Nanobody substitutions against sex-regulated protein janus-A

The target was sex-regulated protein janus-A from Panheteroptera, possibly a single domain of it: MLVKSFSLFRSIGFRKPRSFLSMMSTPSPLLDQVPDVEIDPEGRFKYVLIRVYAPTTRDGNEPSKMVVRGNARGAYHADIYDETMQTLVKLNLDSECVGGGRIEHHPAQKIIKIYGYSQGFGKADHEISSELVKKAFPDYNVTWSDEGY

The starting binder was this nanobody, numbered sequentially along the chain: QVQLQESGGGLVQAGGSLRLSCAASGRTYGIRFMGWFRQAPGKEREFVAAVRWGGISTYYADSVKGRFTISRDNAKNTVFLQMNSLKPEDTAVYYCAGILTSDPKGLRGTADYWGKGTQVTVSS

Here is the predicted structure of the unmutated complex.
């Protein structure tokens, strides 16, 4: 890709202490466009944990965040990841699936359970997934287990 | 297993162009990059280009930057290498490769899955 140098001008106009540049080195606004959690409103379904990358900085770093995606329409974990990946590509974002499992979403009781694994992608770090889900559903009892599938 | 099948190699005059294709089949989950390496006679296999399998980011060896373009068909498990302004020193067997490491700094090393290779010969 031929890179247009838009990012080179973001810090013009401020006096800067030495540490200020590291504080102003923020993730791409493109990451903010991606919701942290998208799961079916109810049911028992497969989920994947996805790392989403912002463009590589001049230092060779790739800012990133984790997102959770889960739904019943995907027959396999790969179907869920592929649907998300195609959306992310349209936003010029790279990604990788870093594991999967299953979610039970019980909205009447305000319970979400996270467990299991993907045969193709392996077990997600369900603790990370639960932290994301709890932030999105703060009034829920969110639990996780490394058992099941 | 992942199976990688290259096509598009051949004989071309210096200054010409070729387009290589690589079709991936089987379990492609876990592949982080797809790319190309090449090996000239008597030389070590070297990195040419890669694209992040779950994205759009591309990476090139300095020797091909500006002349070669790697791309991917998002609807298919296919990677392409467009080679323009070919030189005799580009003569090599070109291998499609699948890479499991996530760190782009590791692309210069080796790969985890290999195709059988396709010959590219650039005559002067």
């Amino acid at each position: 890709m031929l890179v247009k140098s838009f990012s080179l001008f973001r810090s013009i106009g401020f006096r800067k202490p030495r540490s200020f540049l590291s504080m102003m080195s923020t993730p791409s606004p493109l990451l903010d466009q991606v919701p942290d959690v998208e799961i079916d409103p109810e049911g028992r379904f497969k989920y994947v944990l996805i790392r989403v990358y912002a463009p590589t900085t001049r230092d060779g770093n790739e800012p990133s965040k984790m997102v959770v995606r889960g739904n019943a329409r995907g027959a396999y974990h790969a179907d869920i990841y592929d649907e998300t990946m195609q959306t992310l590509v349209k936003l010029n974002l790279d990604s990788e699936c870093v594991g999967g499992g299953r979610i039970e979403h019980h909205p009447a009781q305000k319970i979400i359970k996270i467990y299991g694994y993907s045969q193709g992608f392996g077990k997600a770090d369900h603790e990370i997934s639960s932290e994301l889900v709890k932030k999105a559903f703060p009034d829920y009892n969110v639990t996780w287990s490394d058992e099941g599938y | 297993q992942v199976q990688l099948q290259e096509s598009g190699g051949g004989l071309v005059q210096a200054g010409g162009s070729l387009r290589l294709s690589c079709a991936a089949s089987g379990r492609t989950y876990g592949i982080r990059f797809m790319g190309w390496f090449r090996q000239a006679p008597g030389k070590e296999r070297e990195f040419v280009a890669a694209v992040r399998w779950g994205g759009i980011s591309t990476y090139y060896a300095d020797s091909v930057k500006g002349r070669f373009t790697i791309s991917r068909d998002n609807a298919k498990n296919t990677v392409f290498l467009q080679m323009n302004s070919l030189k005799p020193e580009d003569t090599a067997v070109y291998y499609c490769a699948g890479i499991l490491t996530s760190d782009p700094k590791g692309l210069r090393g080796t790969a985890d899955y290999w195709g059988k290779g396709t010959q590219v010969t650039v005559s002067s």

All structures and outcomes described here were predicted by computation, and none was measured.

Design 1. G30L and S102R were made in the starting binder. Gly30 in CDR1 had no steady target contact, while Ser102 in CDR3 hydrogen-bonded to the target's Glu96. With both substitutions, predicted binding came out far weaker than for the start, which remained the running best. The variant could not be placed reliably. Arginine complements glutamate in charge, but may have been too long for a site that serine already reached.

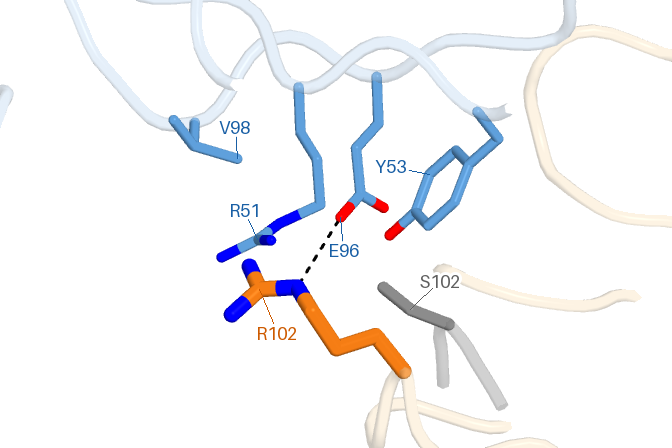
S102R is shown with target Arg51, Tyr53, Glu96 and Val98, with the old side chain in gray, the new one in orange and target residues in blue. These views use one predicted model apiece and draw its polar contacts as dashes; the discussion ignores those that don't recur across predictions.

Design 2. R32H replaced a CDR1 arginine that lay against the target's Glu96 and formed a salt bridge with it. G54H replaced a CDR2 glycine that hydrogen-bonded, backbone to backbone, with target Ser95. When these were introduced, the predicted verdict was severe impairment, and no trustworthy complex emerged. Histidine is shorter than arginine and mostly uncharged, yet much bulkier than glycine, so either substitution could have disturbed the hold on this target strand.

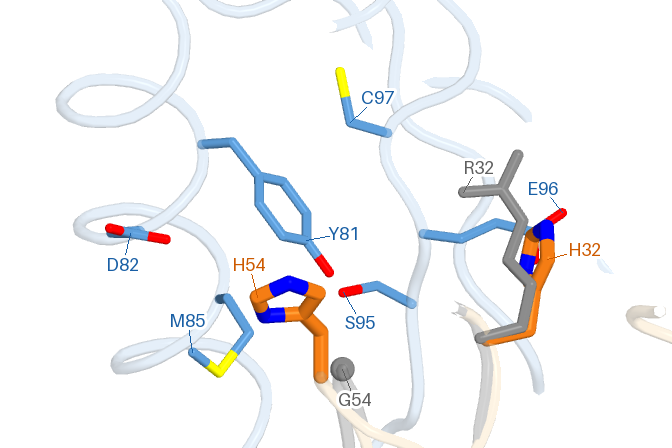
G54H and R32H are laid onto the earlier design's pose, with target Tyr81, Ser95, Glu96 and Cys97.

Design 3. G30K put a lysine at the CDR1 position where glycine had made no lasting contact. It was a predicted gain for binding and became the running best. Lys30 only grazed the target loop at Gly120 and Phe121. So light a touch explains little, although replacing a flexible glycine may also have steadied CDR1.

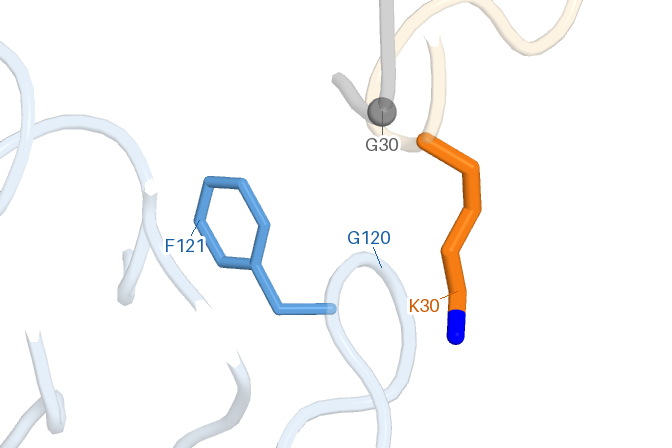
G30K is shown with target Gly120 and Phe121.

Design 4. R32K and S57E came together. Arg32 now hydrogen-bonded to the backbone of target Cys97 as well as pairing with Glu96, and Ser57 in CDR2 hydrogen-bonded to target Asp94. The prediction for the pair was a major setback, with no dependable binding orientation. Lysine keeps the charge but lacks arginine's broad hydrogen-bonding group, while glutamate would bring negative charge toward Asp94. Either could have been responsible.

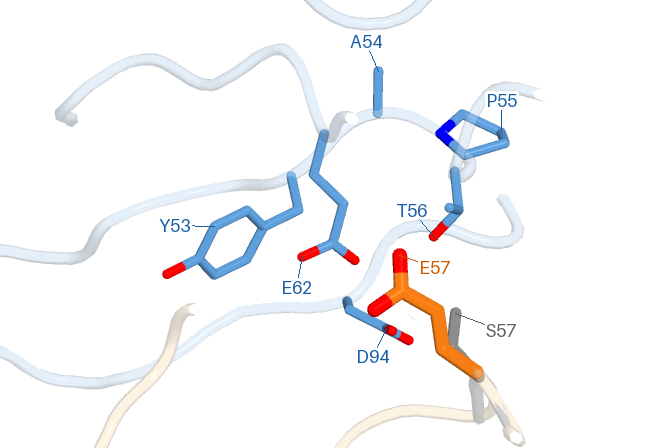
S57E is laid onto the earlier design's pose, with target Tyr53, Thr56, Glu62 and Asp94.

Design 5. S57H changed the same serine beside the target's Asp94. K105Q changed a CDR3 lysine that rested on target Gly60, near the like charge of target Arg18. Carrying both, the binder was predicted to be greatly impaired in relation to the running best. Its position on the target was uncertain, leaving no contacts to interpret. A histidine ring may have been harder to accommodate than the small serine.

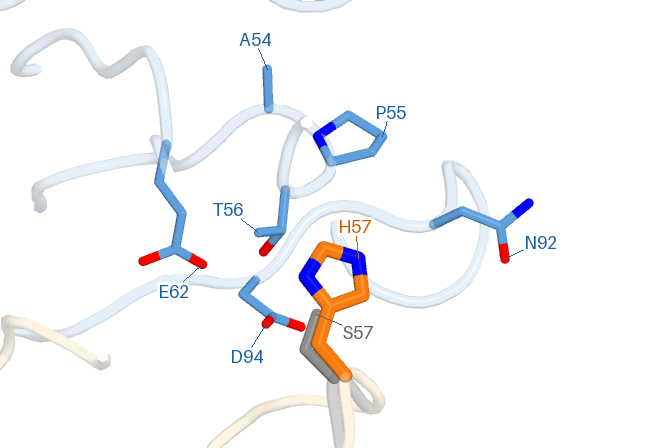
S57H is laid onto the earlier design's pose, with target Pro55, Thr56, Glu62 and Asp94.

Design 6. K105Q was then made alone, again removing the charge near the target's Arg18. With it, predicted binding came out about equal to the running best, and it was not kept. The binder shifted, and Gln105 merely brushed target Gly60. The nearby like charges apparently cost little, and S57H became the likelier cause of the loss in design 5.

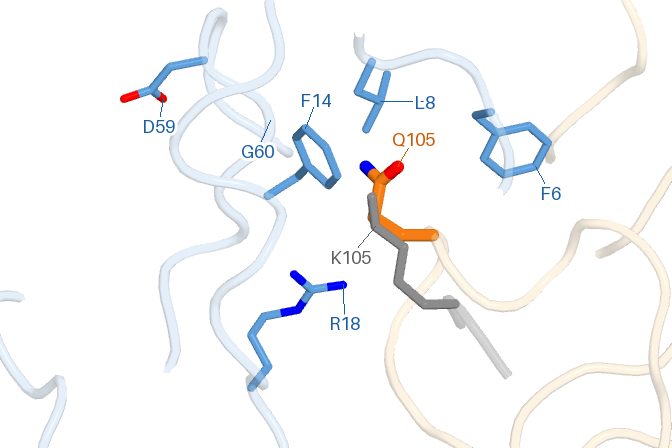
K105Q is shown with target Phe14, Arg18, Asp59 and Gly60.

Design 7. G109Y replaced a CDR3 glycine with no steady target contact. When it was introduced, the predicted verdict was essentially no change, so the running best stood. Tyr109 found no partner either, and as the binder moved, its Pro104 lost contact with target Glu62. The ring seemed to be tolerated because it lay away from the interface.

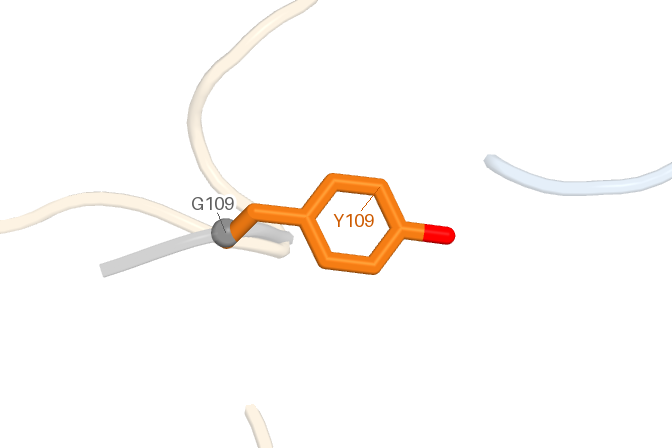
G109Y is shown with the old binder laid onto the new pose and no target residue near enough to draw.

Design 8. G54L and I56L both fell in CDR2. Gly54 had paired with the backbone of target Ser95, while Ile56 lay against target Val89 and Asn92 and hydrogen-bonded through its backbone to Asp94. Together they were a large predicted loss for binding. In a shifted complex, Leu54 left Ser95 for target Tyr81 and Phe121, and Leu56 kept Val89 and Asp94 but lost Asn92. The binder's Arg52 gained a hydrogen bond to target Tyr53 but stopped packing on Asp94, as did Arg32 on Glu96. The new contacts probably could not repay a looser fit along the strand.

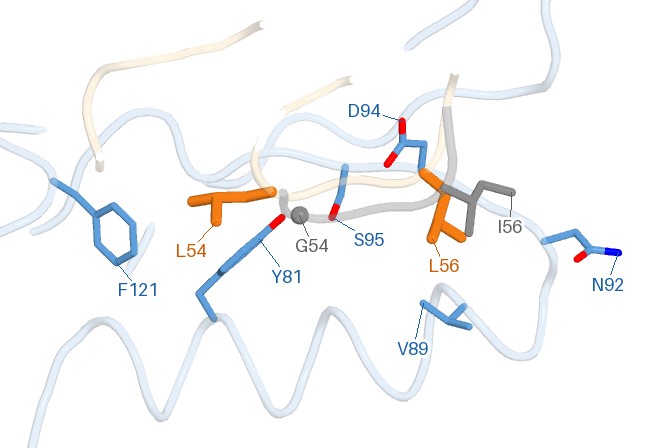
G54L and I56L are shown with target Tyr81, Val89, Asn92, Asp94, Ser95 and Phe121.

Design 9. Y29N removed a CDR1 ring that sat against the target's Gly120 and Phe121, and P104N removed a CDR3 proline that touched target Glu62. In summary, the pair was a severe predicted setback, and no convincing complex was found. Asparagine offers little nonpolar surface to Phe121 and lacks proline's rigidity, so lost packing, a looser loop or both may have mattered.

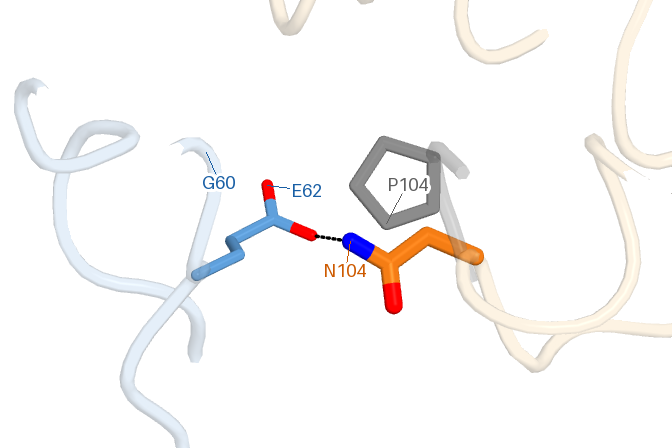
P104N is shown with target Gly60 and Glu62.

Design 10. R32S and S102K changed the residues holding the target's Glu96, Arg32 by a salt bridge and Ser102 by a hydrogen bond. Carrying them, the binder was predicted to bind far less well than the running best. Ser32 made no steady contact, while Lys102 lay against Glu96 and took over the salt bridge. Supplying the charge from elsewhere thus seemed insufficient, perhaps because Arg32 had also held the backbone of target Cys97.

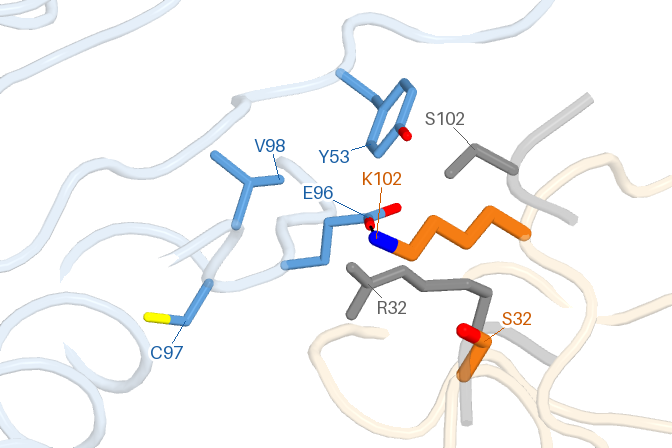
S102K and R32S are shown with target Tyr53, Glu96, Cys97 and Val98.

Design 11. S57D alone replaced the serine that hydrogen-bonded to the target's Asp94. With it, predicted binding came out far weaker than for the running best, and the binder had no reliable placement. Aspartate is fairly small, so charge was the likelier problem: it cannot donate a side-chain hydrogen bond as serine does, and it would face the acidic Asp94 and Glu62 of the target.

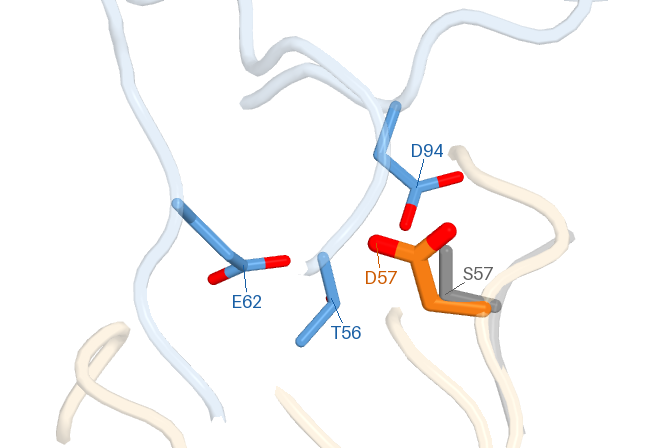
S57D is laid onto the earlier design's pose, with target Thr56, Glu62 and Asp94.

Design 12. G106E and G109Y replaced two CDR3 glycines, neither in steady contact with the target. When they were introduced, the predicted verdict was improvement, and both joined Lys30 in the running best. The binder shifted, but neither new side chain gained a partner, so contacts did not explain the result. Since G109Y alone had been neutral, the benefit probably came from Glu106 or the combination, perhaps through the shape of the loop.

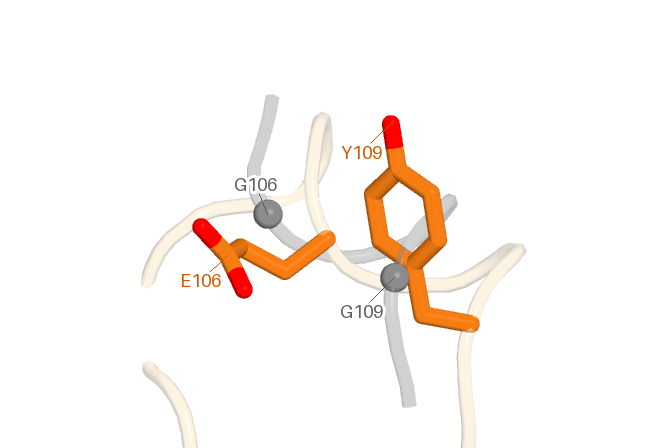
G106E and G109Y are shown with no target residue near enough to draw.

Design 13. I99A and L100E replaced two hydrophobic CDR3 residues that had no lasting contact with the target. They were a predicted loss for binding and were dropped. The binder moved, though Ala99 and Glu100 made no steady contact either. The cause may have been indirect, such as weaker support for the loop within the nanobody.

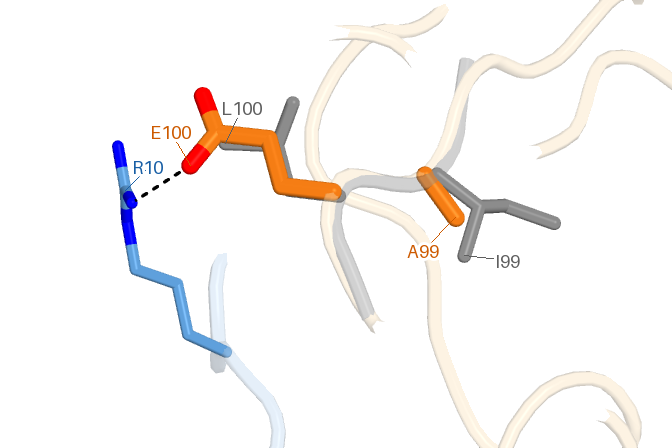
L100E and I99A are shown with target Arg10, the old binder laid onto the new pose.

Design 14. S102Q alone replaced the serine hydrogen-bonded to the target's Glu96. The prediction amounted to a major setback, without a credible complex. Glutamine can also donate hydrogen bonds, so its greater length was the more plausible fault. That reading also fitted designs 1 and 10, which had long side chains here.

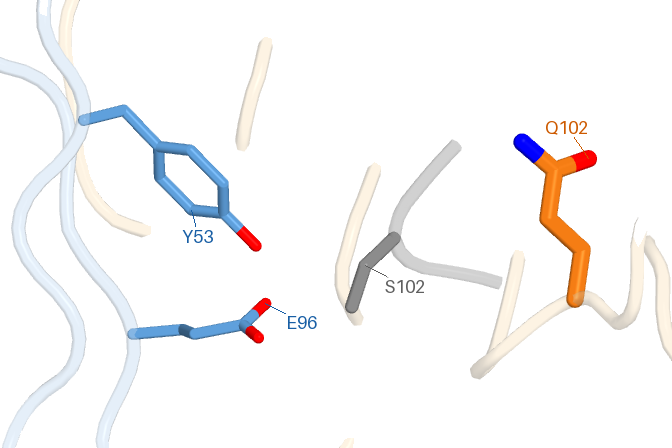
S102Q is laid onto the earlier design's pose, with target Tyr53 and Glu96.

Design 15. Y29F removed the hydroxyl from the CDR1 tyrosine, which by now rested on target Ala78 and Phe121. T110Y replaced a CDR3 threonine without steady target contact. Carrying both, the binder was improved in predicted binding and became the running best. Phe29 lay against target Gly120 and Phe121, while Tyr110 found no partner. As the binder shifted, its Lys30 settled onto Phe121 and its Gly54 let go of target Ser95. Its Arg52 traded a salt bridge with target Asp94 for one with Glu96 and hydrogen-bonded to Tyr53. This reseating may explain the gain, but neither substitution could be credited alone.

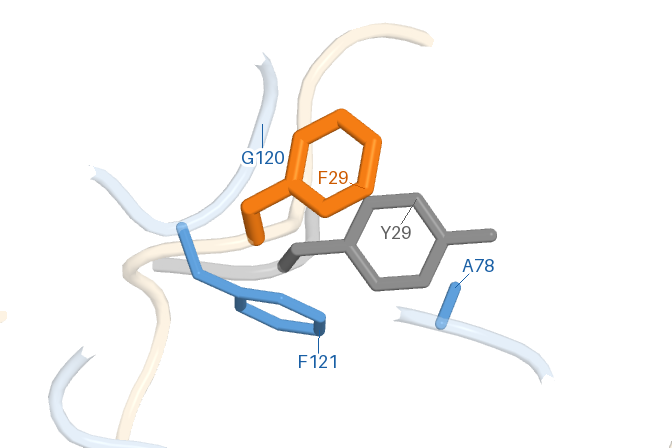
Y29F is shown with target Ala78, Gly120 and Phe121, the old binder laid onto the new pose.

Design 16. I56M changed the CDR2 isoleucine nestled among target Val89, Asn92, Leu93 and Asp94, its backbone hydrogen-bonded to Asp94. With methionine, predicted binding came out far weaker than for the running best, and the complex could not be modelled with confidence. Both residues are hydrophobic, so the site probably favored isoleucine's compact shape, branched next to the backbone. Leucine, in design 8, also lacked that shape.

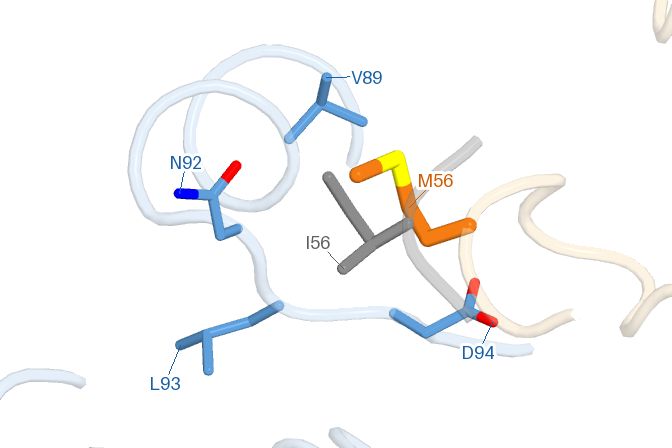
I56M is shown with target Val89, Asn92, Leu93 and Asp94.

Design 17. Y110E replaced the recently added tyrosine, which had no steady target contact. When it was introduced, the predicted verdict was impairment, so Tyr110 stayed. Glu110 had no partner either, but the binder shifted, parting its Lys30 from target Phe121 and breaking the hydrogen bond from its Tyr59 to target Thr56. Position 110 therefore seemed to influence the fit indirectly.

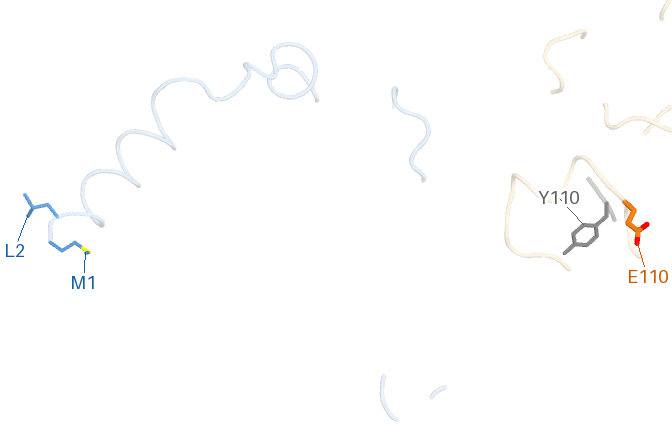
Y110E is shown with target Met1 and Leu2.

Design 18. F29L replaced the ring lying on target Gly120 and Phe121. S57H replaced the serine, which now hydrogen-bonded to target Glu62 as well as Asp94. The pair was a predicted loss for binding and was not kept. Leu29 retained the ring's partners. His57 kept the serine's hydrogen bonds, added one to the backbone of target Asn92, and touched Ala54, Pro55 and Leu93. However, the binder shifted, and its Gly55, Ile56 and Asn74 lost contact with target Asp94, Leu93 and Met85, respectively. Histidine could fit here, but possibly at its neighbors' expense, and the lost ring may also have contributed.

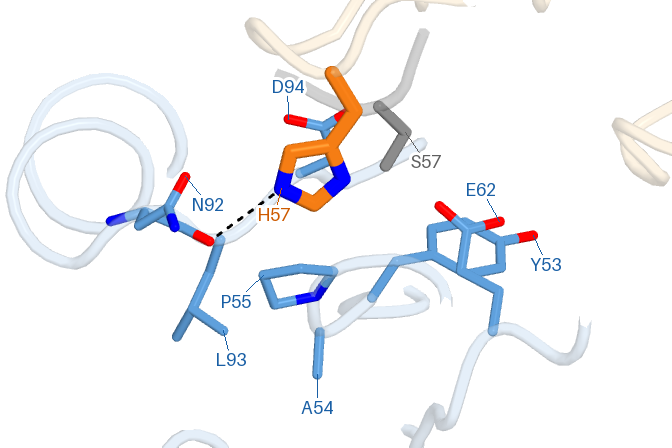
S57H is shown with target Ala54, Pro55, Glu62, Asn92, Leu93 and Asp94.

The best overall was design 15, carrying Y29F, G30K, G106E, G109Y and T110Y. It had a confidently modelled interface and was predicted to bind far better than the start.

Its sequence was: QVQLQESGGGLVQAGGSLRLSCAASGRTFKIRFMGWFRQAPGKEREFVAAVRWGGISTYYADSVKGRFTISRDNAKNTVFLQMNSLKPEDTAVYYCAGILTSDPKELRYYADYWGKGTQVTVSS

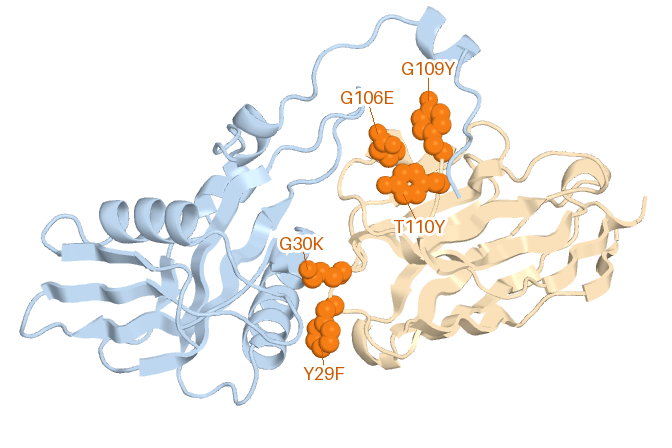
The whole final complex is shown with the target in pale blue, the binder in pale orange and the side chains that differ from the start as orange spheres.

Against this target, the predictions favored a close fit along the strand from Asp94 to Cys97, with complementary partners for the acidic Asp94, Glu96 and nearby Glu62. On the binder, that meant arginine at 32 and a small serine at 102 for Glu96, and arginine at 52 bridging Glu62 and Glu96. In CDR2, glycines at 54 and 55 offered backbone hydrogen bonds to Asp94, isoleucine at 56 fitted against Val89 and Leu93, and a small, neutral hydrogen-bond donor suited 57. The binder's Tyr59 and framework Asn74 added contacts with target Thr56 and Met85, although they, Arg52 and Gly55 were never varied.

At the target's Phe121, the predictions favored an aromatic ring at binder position 29 with lysine at 30. They also favored Glu106, Tyr109 and Tyr110 together in CDR3, despite their lack of direct contact. They disfavored negative charge at 57, a longer side chain at 102 and even a conservative replacement at 56. Changes to Arg32, Gly54 or the hydrophobic residues at 99 and 100 also fared poorly, though these were only tried in pairs.